# Fitting an antibody to a charged NIPSNAP surface

The site on this actinomycete NIPSNAP protein posed a problem of mixed chemistry. Acidic and basic side chains lay close together among leucines, histidines and exposed backbone, so a group that attracted one residue could repel its neighbor. The binder was an antibody Fv. All structures and binding effects described here were computed, and none was measured.

Target: MIYEEQTYTLQVGKVPVLMRAYEQRGLAVLHRHLGDLVGCWGVDLGGDIDEMVQVWRFADVEDRRQRRLSLAEDPDWVSFAGEYGHLITRRRMRLLSPASFSPLA

Starting design: VH: QVQLQQSGPELEKPGASVKISCKASGYTRKWSAMNWVKQSHGKSLEWIGLIFEPPASTSYNQKFRGKATLTVDKSSSTAYMDLLSLTSEDSAVYFCARSSFSRRSFEYWGSGTPVTVSS VL: DIELTQSPAIMSASPGEKVTMTCSASSSSGFAHWYQQKSGTSPKRWIYDTSKLASGVPGRFSGSGSGNSYSLTISSVEAEDDATYYCQQHHGPDWTFGSGTKVEIK

This is the structural model for those sequences.
């Protein structure tokens, strides 16, 4: 299985705005298509504090591909992304494989 | 300990409507989905839909659009399913089931509500 | 629509036998989940994420598979294993259940 780490850099002071938007609208749509949220964090100290990190679990690369395509076609997601996407100034993504000793394996 | 308590058996006439309840207890997570599942006599399980709270967002199996309506009452931690325009094909046991927010499986199941539509 | 076909639909086994049932998906998926249902009761989560045993499930149960094919194996059946076993997958945006495998213990 694999883990997708999404790091969003936001406009200064906008992490709470995007977090509330996910809480109120985005998480329901994401759950419907992606299913396995590992966590969602803001950065409190160190580095760039205007960042939000999400980690999603997938069985493999094909599982991730199909679910991300399904999400992209959902009108509720298109509407959400259209309304709030401007808050994101940079996006970084990594696919992570768990080590055998990882609690998340 | 998480428990899902469902309302009791229903006997209805064709064309009527029924409202089934599912009350959650022992559950403190803020974000969750309540799923509903149909089991016709002698047949497999069919997913009807879910309601994600908050904001009470619904998603339906296309087969059940117009047949089922899902709602929640936040103050009583109770989810509801309305079945409309009942026919004999709606006679089944109906389960509520809770998916973990971070899991694709149904971890907790209600006791089931039998619905019988008499002719 | 995604279909999950389970085989066999019905099987009989004597105590101590090894049994295997399969779940075939019409399209590739990531995980399969399994539920045990005894007559007149609610389904119980039995195996999740293909191979992880739910709490309280005996170690004689195992799950495996990937892609389009998944299996549940009971290494040495016991009388209490008499039940119907359903596979299930989440294919966003839908949840789909298999047709079921009824295990009868003689």
């Amino acid at each position: 299985m694999i883990y997708e780490e999404q790091t969003y850099t936001l406009q200064v002071g906008k992490v709470p705005v995007l977090m509330r938007a996910y809480e109120q609208r985005g998480l329901a749509v994401l759950h419907r298509h992606l299913g396995d949220l590992v966590g969602c964090w803001g950065v409190d100290l160190g580095g760039d504090i205007d960042e939000m990190v999400q980690v999603w679990r997938f069985a493999d690369v094909e599982d991730r591909r199909q679910r991300r395509l399904s999400l992209a076609e959902d009108p509720d997601w298109v509407s959400f992304a259209g309304e709030y996407g401007h808050l994101i100034t940079r996006r970084r993504m990594r696919l992570l494989s768990p080590a055998s000793f990882s609690p998340l394996a | 300990q998480v428990q899902l308590q469902q309302s009791g058996p229903e006997l209805e006439k064709p064309g009527a409507s029924v409202k089934i309840s599912c009350k959650a207890s022992g559950y403190t997570r803020k974000w969750s989905a309540m799923n509903w599942v149909k089991q016709s006599h002698g047949k497999s399980l069919e997913w009807i839909g879910l309601i994600f709270e908050p904001p009470a967002s619904t998603s339906y199996n296309q087969k059940f659009r117009g047949k089922a309506t899902l709602t929640v009452d936040k103050s009583s931690s109770t989810a509801y399913m309305d079945l409309l325009s009942l026919t004999s094909e709606d006679s089944a046991v109906y389960f509520c089931a809770r998916s973990s927010f971070s899991r694709r499986s149904f971890e907790y199941w209600g006791s089931g509500t039998p619905v019988t539509v008499s002719s | 629509d995604i279909e999950l076909t389970q085989s066999p639909a019905i099987m009989s086994a004597s105590p101590g036998e090894k049994v295997t049932m399969t779940c075939s998906a019409s399209s590739s998926s990531g995980f399969a989940h399994w539920y045990q249902q005894k007559s007149g009761t609610s389904p119980k989560r039995w195996i999740y994420d293909t191979s992880k045993l739910a709490s309280g499930v005996p170690g004689r149960f195992s799950g495996s598979g990937s892609g389009n094919s998944y299996s549940l194996t009971i290494s040495s059946v016991e009388a209490e294993d008499d039940a119907t076993y359903y596979c299930q997958q989440h294919h966003g945006p839908d949840w789909t259940f298999g047709s079921g495998t009824k295990v009868e213990i003689k």

H: and L: mark the antibody's heavy and light chains, each numbered sequentially; residues without a prefix belong to the target.

## The light chain, from Arg57 to Gln66

The first variant, L:Gly30Tyr with L:Asp49Glu, was predicted to weaken binding. The CDR-L1 tyrosine packed against Ala59, Asp60, Glu62 and Asp63, which glycine had hardly reached. In CDR-L2, however, the salt bridge to Arg57 disappeared and the longer glutamate lay near Asp36, a like charge. Either mutation could have been responsible.

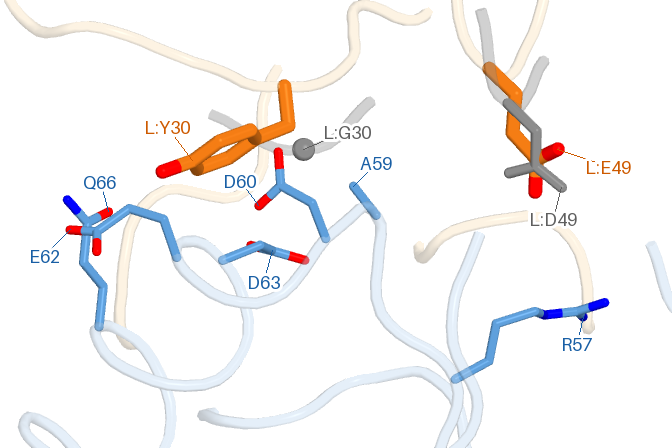
L:Gly30Tyr and L:Asp49Glu near Arg57, Ala59, Asp60, Glu62 and Asp63, with old side chains gray, new ones orange and target residues blue. Throughout, dashed lines are the polar contacts of just the one model drawn; a bond that most other predictions lack is treated as absent in the text.

H:Ala33Glu with L:Ser28His was favored by the calculation and became the best design so far. The histidine packed against Gln66 and hydrogen-bonded to it, where serine had only grazed it, and L:Ser29 gained a hydrogen bond to Asp60. Position H:33 still only brushed His31. The new CDR-L1 contacts offered a plausible explanation.

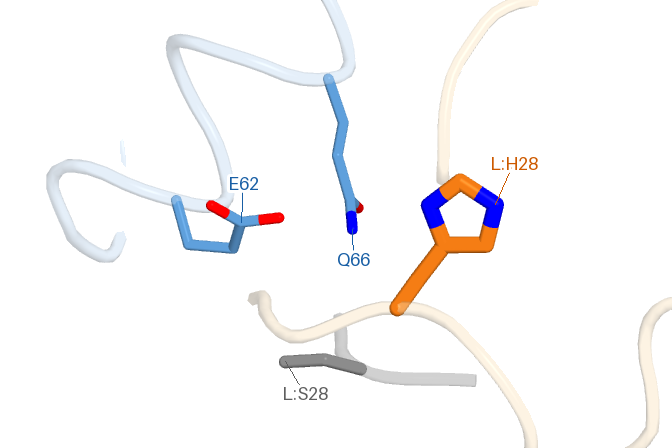
L:Ser28His beside Glu62 and Gln66.

Combining H:Phe52Leu, L:Ser27Arg, L:Gly30Arg and L:Gly92Asp gave a much poorer predicted binder. No reliable pose emerged, leaving the cause unclear. The phenylalanine had covered Leu27, Ala28 and His31, and the two replaced glycines may have given their loops useful freedom.

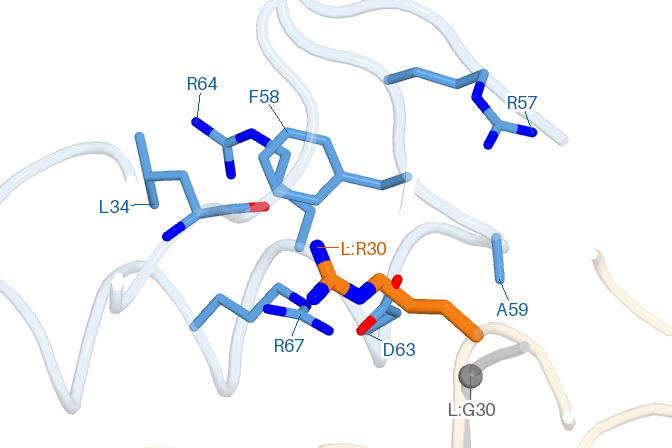
L:Gly30Arg near Ala59, Asp63 and Arg67, overlaid on the earlier design's pose.

## The CDR3 loops and their neighbors

H:Phe101Leu, H:Arg104Thr and L:Gly92Pro together were predicted to strengthen binding, and all were carried forward. In CDR-H3, the leucine packed on Leu27 and His31, and its backbone hydrogen bond went to the Leu37 backbone rather than to His31. Threonine kept arginine's contact with Gly35 and added a backbone hydrogen bond to Asp36. In CDR-L3, proline rested on His33 and Arg67, which glycine had scarcely met. Smaller side chains may have let CDR-H3 settle against the target's backbone.

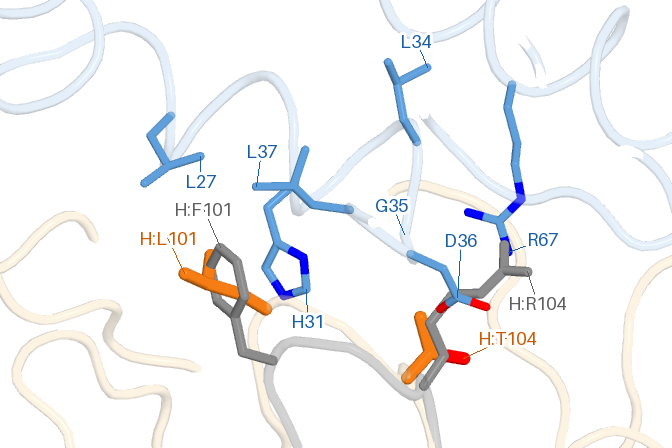
H:Phe101Leu and H:Arg104Thr with Leu27, His31, Gly35, Asp36 and Leu37.

The calculation strongly disfavored H:Thr58Asp with L:Gly30Phe. The original residues had made only glancing contact, threonine with Arg32 and glycine with Ala59 and Asp63. The variant could not be placed confidently, so contacts did not explain the result.

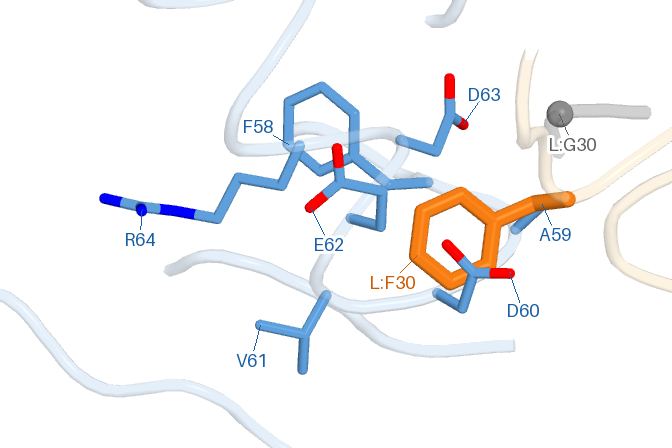
L:Gly30Phe near Ala59, Asp60 and Asp63, superposed on the earlier design's pose.

## The heavy chain around His31

H:Phe52Lys with H:Ser59Val was expected to be a far weaker binder. In CDR-H2, lysine kept the contact with Ala28 and hydrogen-bonded to His31, but no longer packed on Leu27 or His31. Valine added packing on Arg32. A flexible, charged side chain was probably a poor substitute for a ring on this helix face.

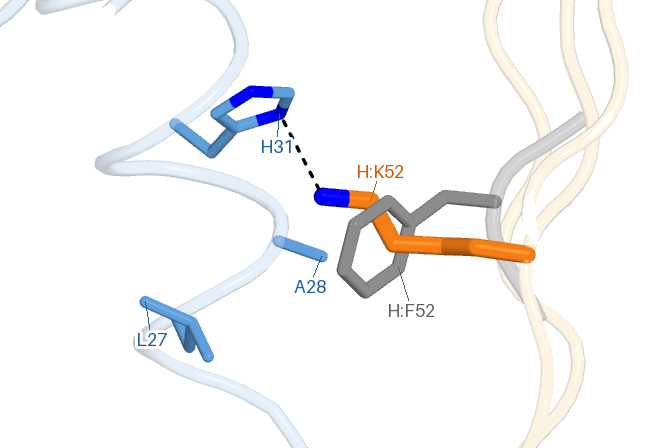
H:Phe52Lys facing Leu27, Ala28 and His31.

H:Leu101Met with L:Lys52Arg left predicted binding about the same and was not kept. Methionine preserved leucine's contacts and also packed on Leu37. Arginine, like lysine, hydrogen-bonded to the Ala105 backbone while lying near the positive Arg57. Both swaps conserved the chemistry.

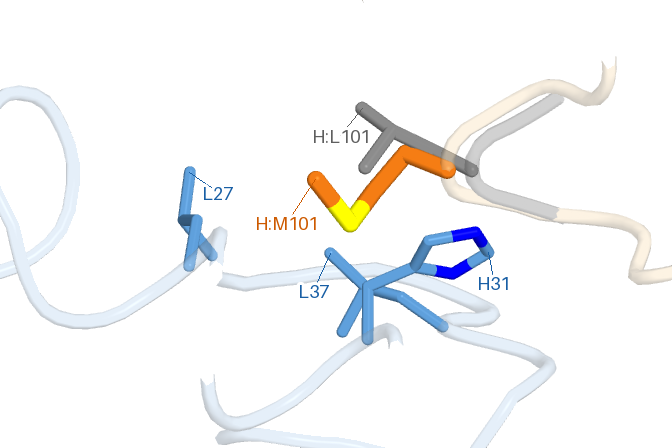
H:Leu101Met among Leu27, His31 and Leu37.

Together, H:Glu33His, H:Leu101Asn, L:Phe31Lys and L:His90Asn were expected to hurt greatly. No dependable pose was found. H:Glu33 had by then been hydrogen-bonding to His31, and H:Leu101 had packed there. L:Phe31 had covered Met1, Arg57, Phe58 and Ala59, while L:His90 had hydrogen-bonded to Arg67 and the Arg32 backbone. Disturbing so much at once was probably too costly.

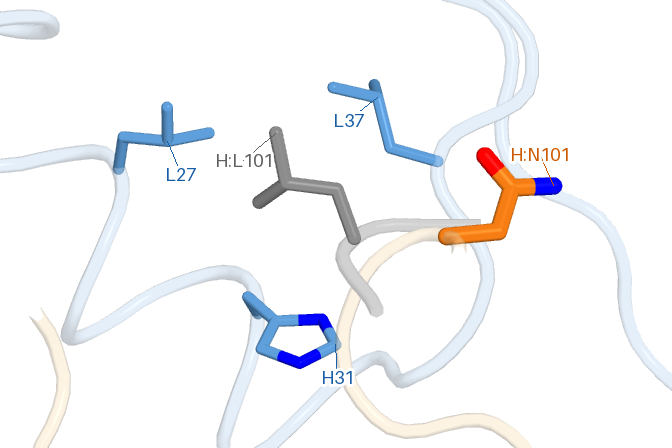
H:Leu101Asn near Leu27, His31 and Leu37, shown on the earlier design's pose.

A much poorer predicted binder came from H:Leu101Phe, L:Lys52Met, L:Pro92Gln and L:Pro93Tyr. Phenylalanine kept the Leu37 backbone bond but stopped packing on His31. Methionine and glutamine made no lasting contact, giving up the Ala105 bond and the packing on His33 and Arg67. Tyrosine did pack on Arg32 and His33, but losing both prolines may have loosened CDR-L3.

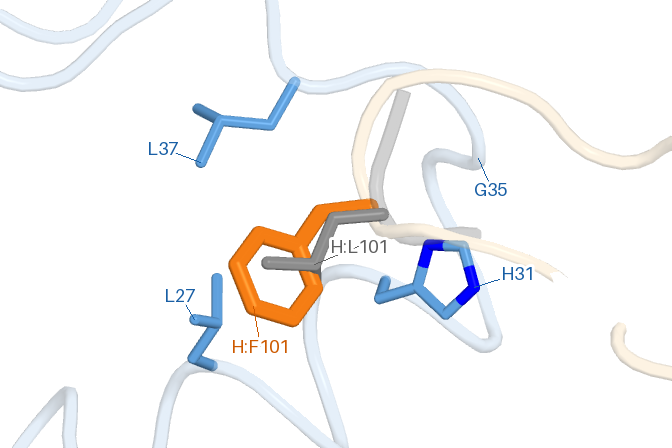
H:Leu101Phe with Leu27, His31, Gly35 and Leu37.

H:Phe52His with L:Asp49Glu was disfavored by the calculation. Like lysine earlier, histidine traded packing on Leu27 and His31 for a hydrogen bond to His31. H:Glu33 lost its bond to His31, and H:Leu101 its bond to Leu37. This time the glutamate retained the Arg57 salt bridge, so the disturbance around His31 seemed the likelier cause.

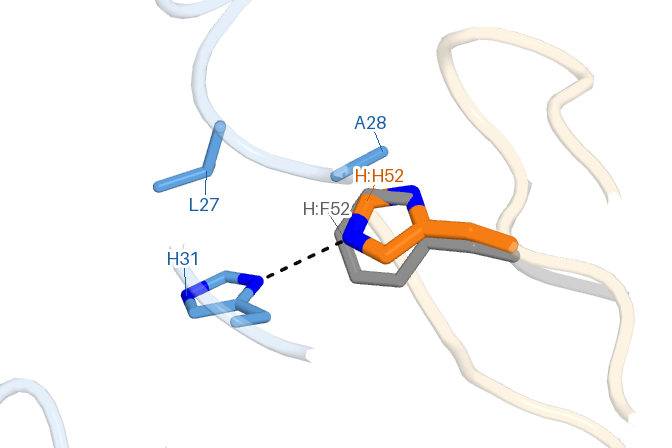
H:Phe52His against Leu27, Ala28 and His31.

With H:Glu33Ile, H:Pro55Asn, H:Ser102Lys and L:His28Ser, the design was expected to be a stronger binder, and it became the best design so far. Isoleucine packed on His31 in place of a hydrogen bond. Asparagine bonded to the Glu23 backbone, which proline's side chain could not do. Lysine stayed as peripheral as serine, and H:Ser59 gained a hydrogen bond to Arg32. Restoring L:Ser28 gave up the packing on Gln66, suggesting that this contact was dispensable.

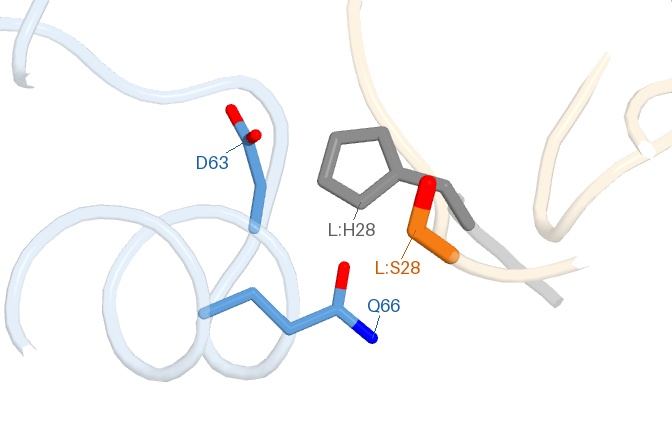
L:His28Ser beside Asp63 and Gln66.

H:Leu101Tyr, L:Ser28Lys, L:Gly30Gln and L:His90Leu were predicted to weaken binding sharply. With no trustworthy pose, the cause remained uncertain. Leucine's side chain could not have reproduced the hydrogen bonding of L:His90, and tyrosine may have been too bulky between His31 and Leu37.

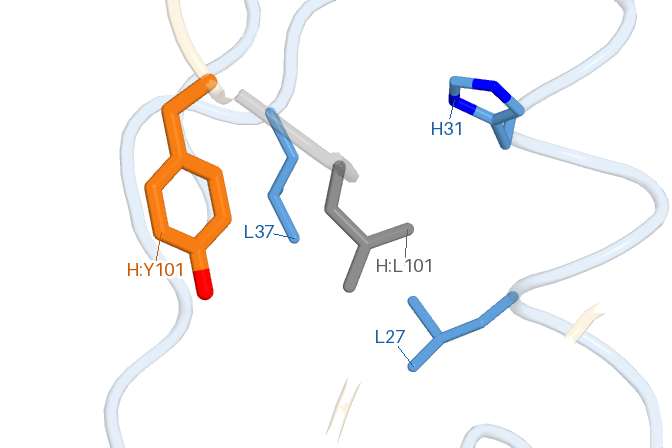
H:Leu101Tyr near Leu27, His31 and Leu37, placed on the earlier design's pose.

The pair H:Phe52Leu and H:Asn55Asp was expected to hurt. Leucine packed on Leu27 and Ala28 but left His31. Aspartate lost the bond to the Glu23 backbone, perhaps because it lacked asparagine's hydrogen-bond donor and brought negative charge toward an acidic residue.

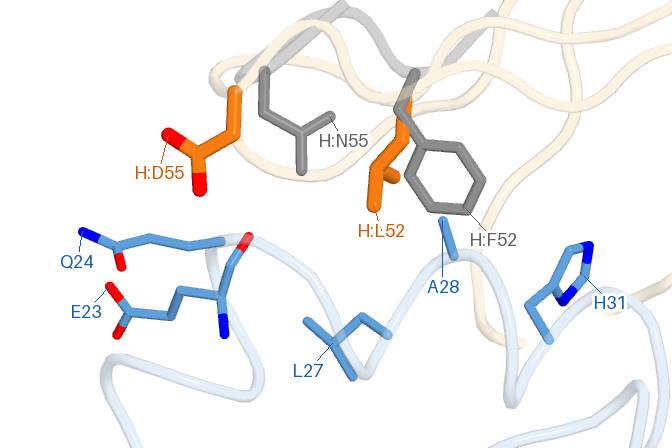
H:Phe52Leu and H:Asn55Asp along Glu23, Gln24, Leu27, Ala28 and His31.

## The light chain around Asp63 and Arg67

H:Ser57Ala with L:Gly30Arg made no clear difference to predicted binding and was not adopted. Position H:57 remained marginal. Unlike glycine, arginine formed a salt bridge with Asp63 and a hydrogen bond to Gln66, but it also approached Arg67. Repulsion may have offset those gains.

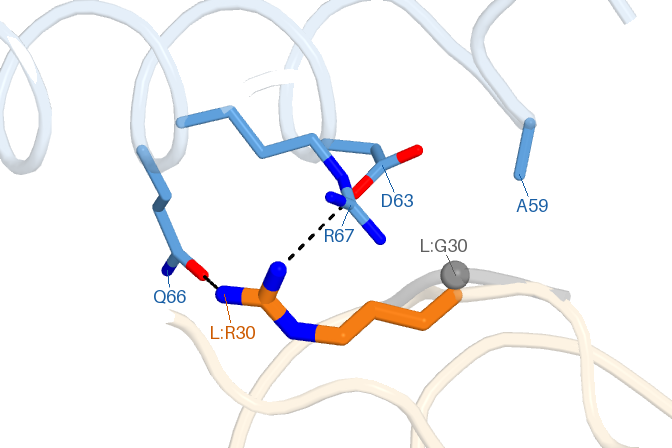
L:Gly30Arg among Ala59, Asp63, Gln66 and Arg67.

L:Gly30Arg, L:Asp49Leu, L:Pro92Val and L:Trp95Thr were strongly disfavored by the calculation. Arginine now paired with Asp60, but leucine exchanged the Arg57 salt bridge for packing on Met1. Valine touched Arg67 and Ser70 while leaving His33, and threonine lost tryptophan's packing on His31. Since the previous variant had tolerated L:Arg30, the other mutations were likelier causes.

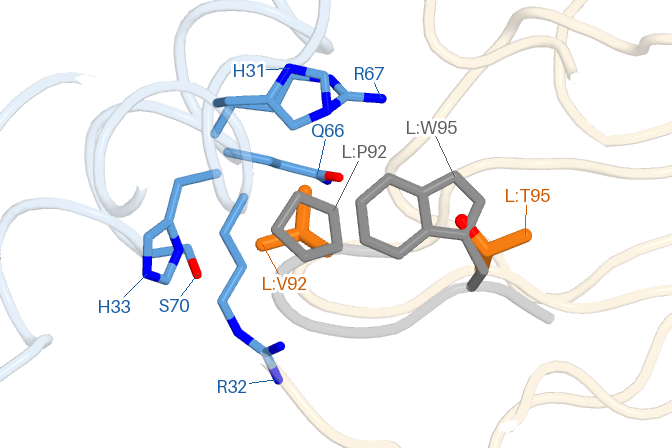
L:Pro92Val and L:Trp95Thr near His31, His33, Arg67 and Ser70.

## The interface as a whole

The best design overall differed from the start by H:Ala33Ile, H:Pro55Asn, H:Phe101Leu, H:Ser102Lys, H:Arg104Thr and L:Gly92Pro. It was a far better predicted binder, with a confidently modelled interface.

Final design: VH: QVQLQQSGPELEKPGASVKISCKASGYTRKWSIMNWVKQSHGKSLEWIGLIFEPNASTSYNQKFRGKATLTVDKSSSTAYMDLLSLTSEDSAVYFCARSSLKRTSFEYWGSGTPVTVSS VL: DIELTQSPAIMSASPGEKVTMTCSASSSSGFAHWYQQKSGTSPKRWIYDTSKLASGVPGRFSGSGSGNSYSLTISSVEAEDDATYYCQQHHPPDWTFGSGTKVEIK

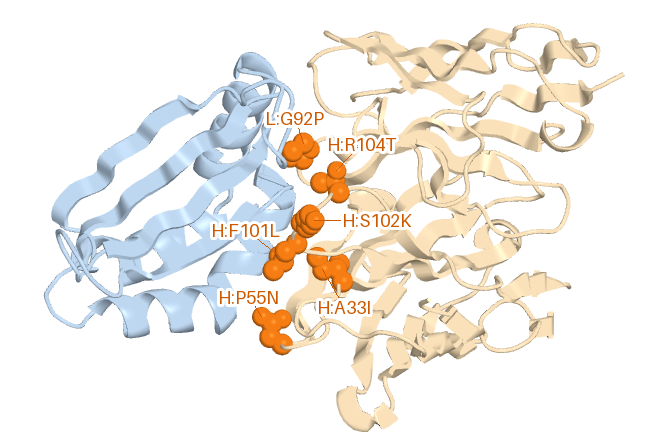
The final complex, with the target pale blue, the binder pale orange and side chains that differ from the start as orange spheres.

Because mutations always came in groups, individual preferences remained inferences. The predictions favored nonpolar packing around His31, from H:Ile33, H:Phe52, L:Trp95 and a leucine or methionine at H:101. They also favored hydrogen bonds involving backbone: H:101 with Leu37, H:Thr104 with Asp36, and H:Asn55 with Glu23. On the light chain, they favored keeping aromatic L:Phe31 over Met1 and Arg57 to Ala59, L:Asp49 paired with Arg57, L:His90 bonded to Arg32 and Arg67, and compact L:Pro92 against His33 and Arg67.

The choices to avoid, by these predictions, were replacing the H:52 phenylalanine, putting aromatic or polar side chains at H:101, and stripping the light chain of those contacts. No variant that enlarged L:Gly30 was favored, even when it added a salt bridge.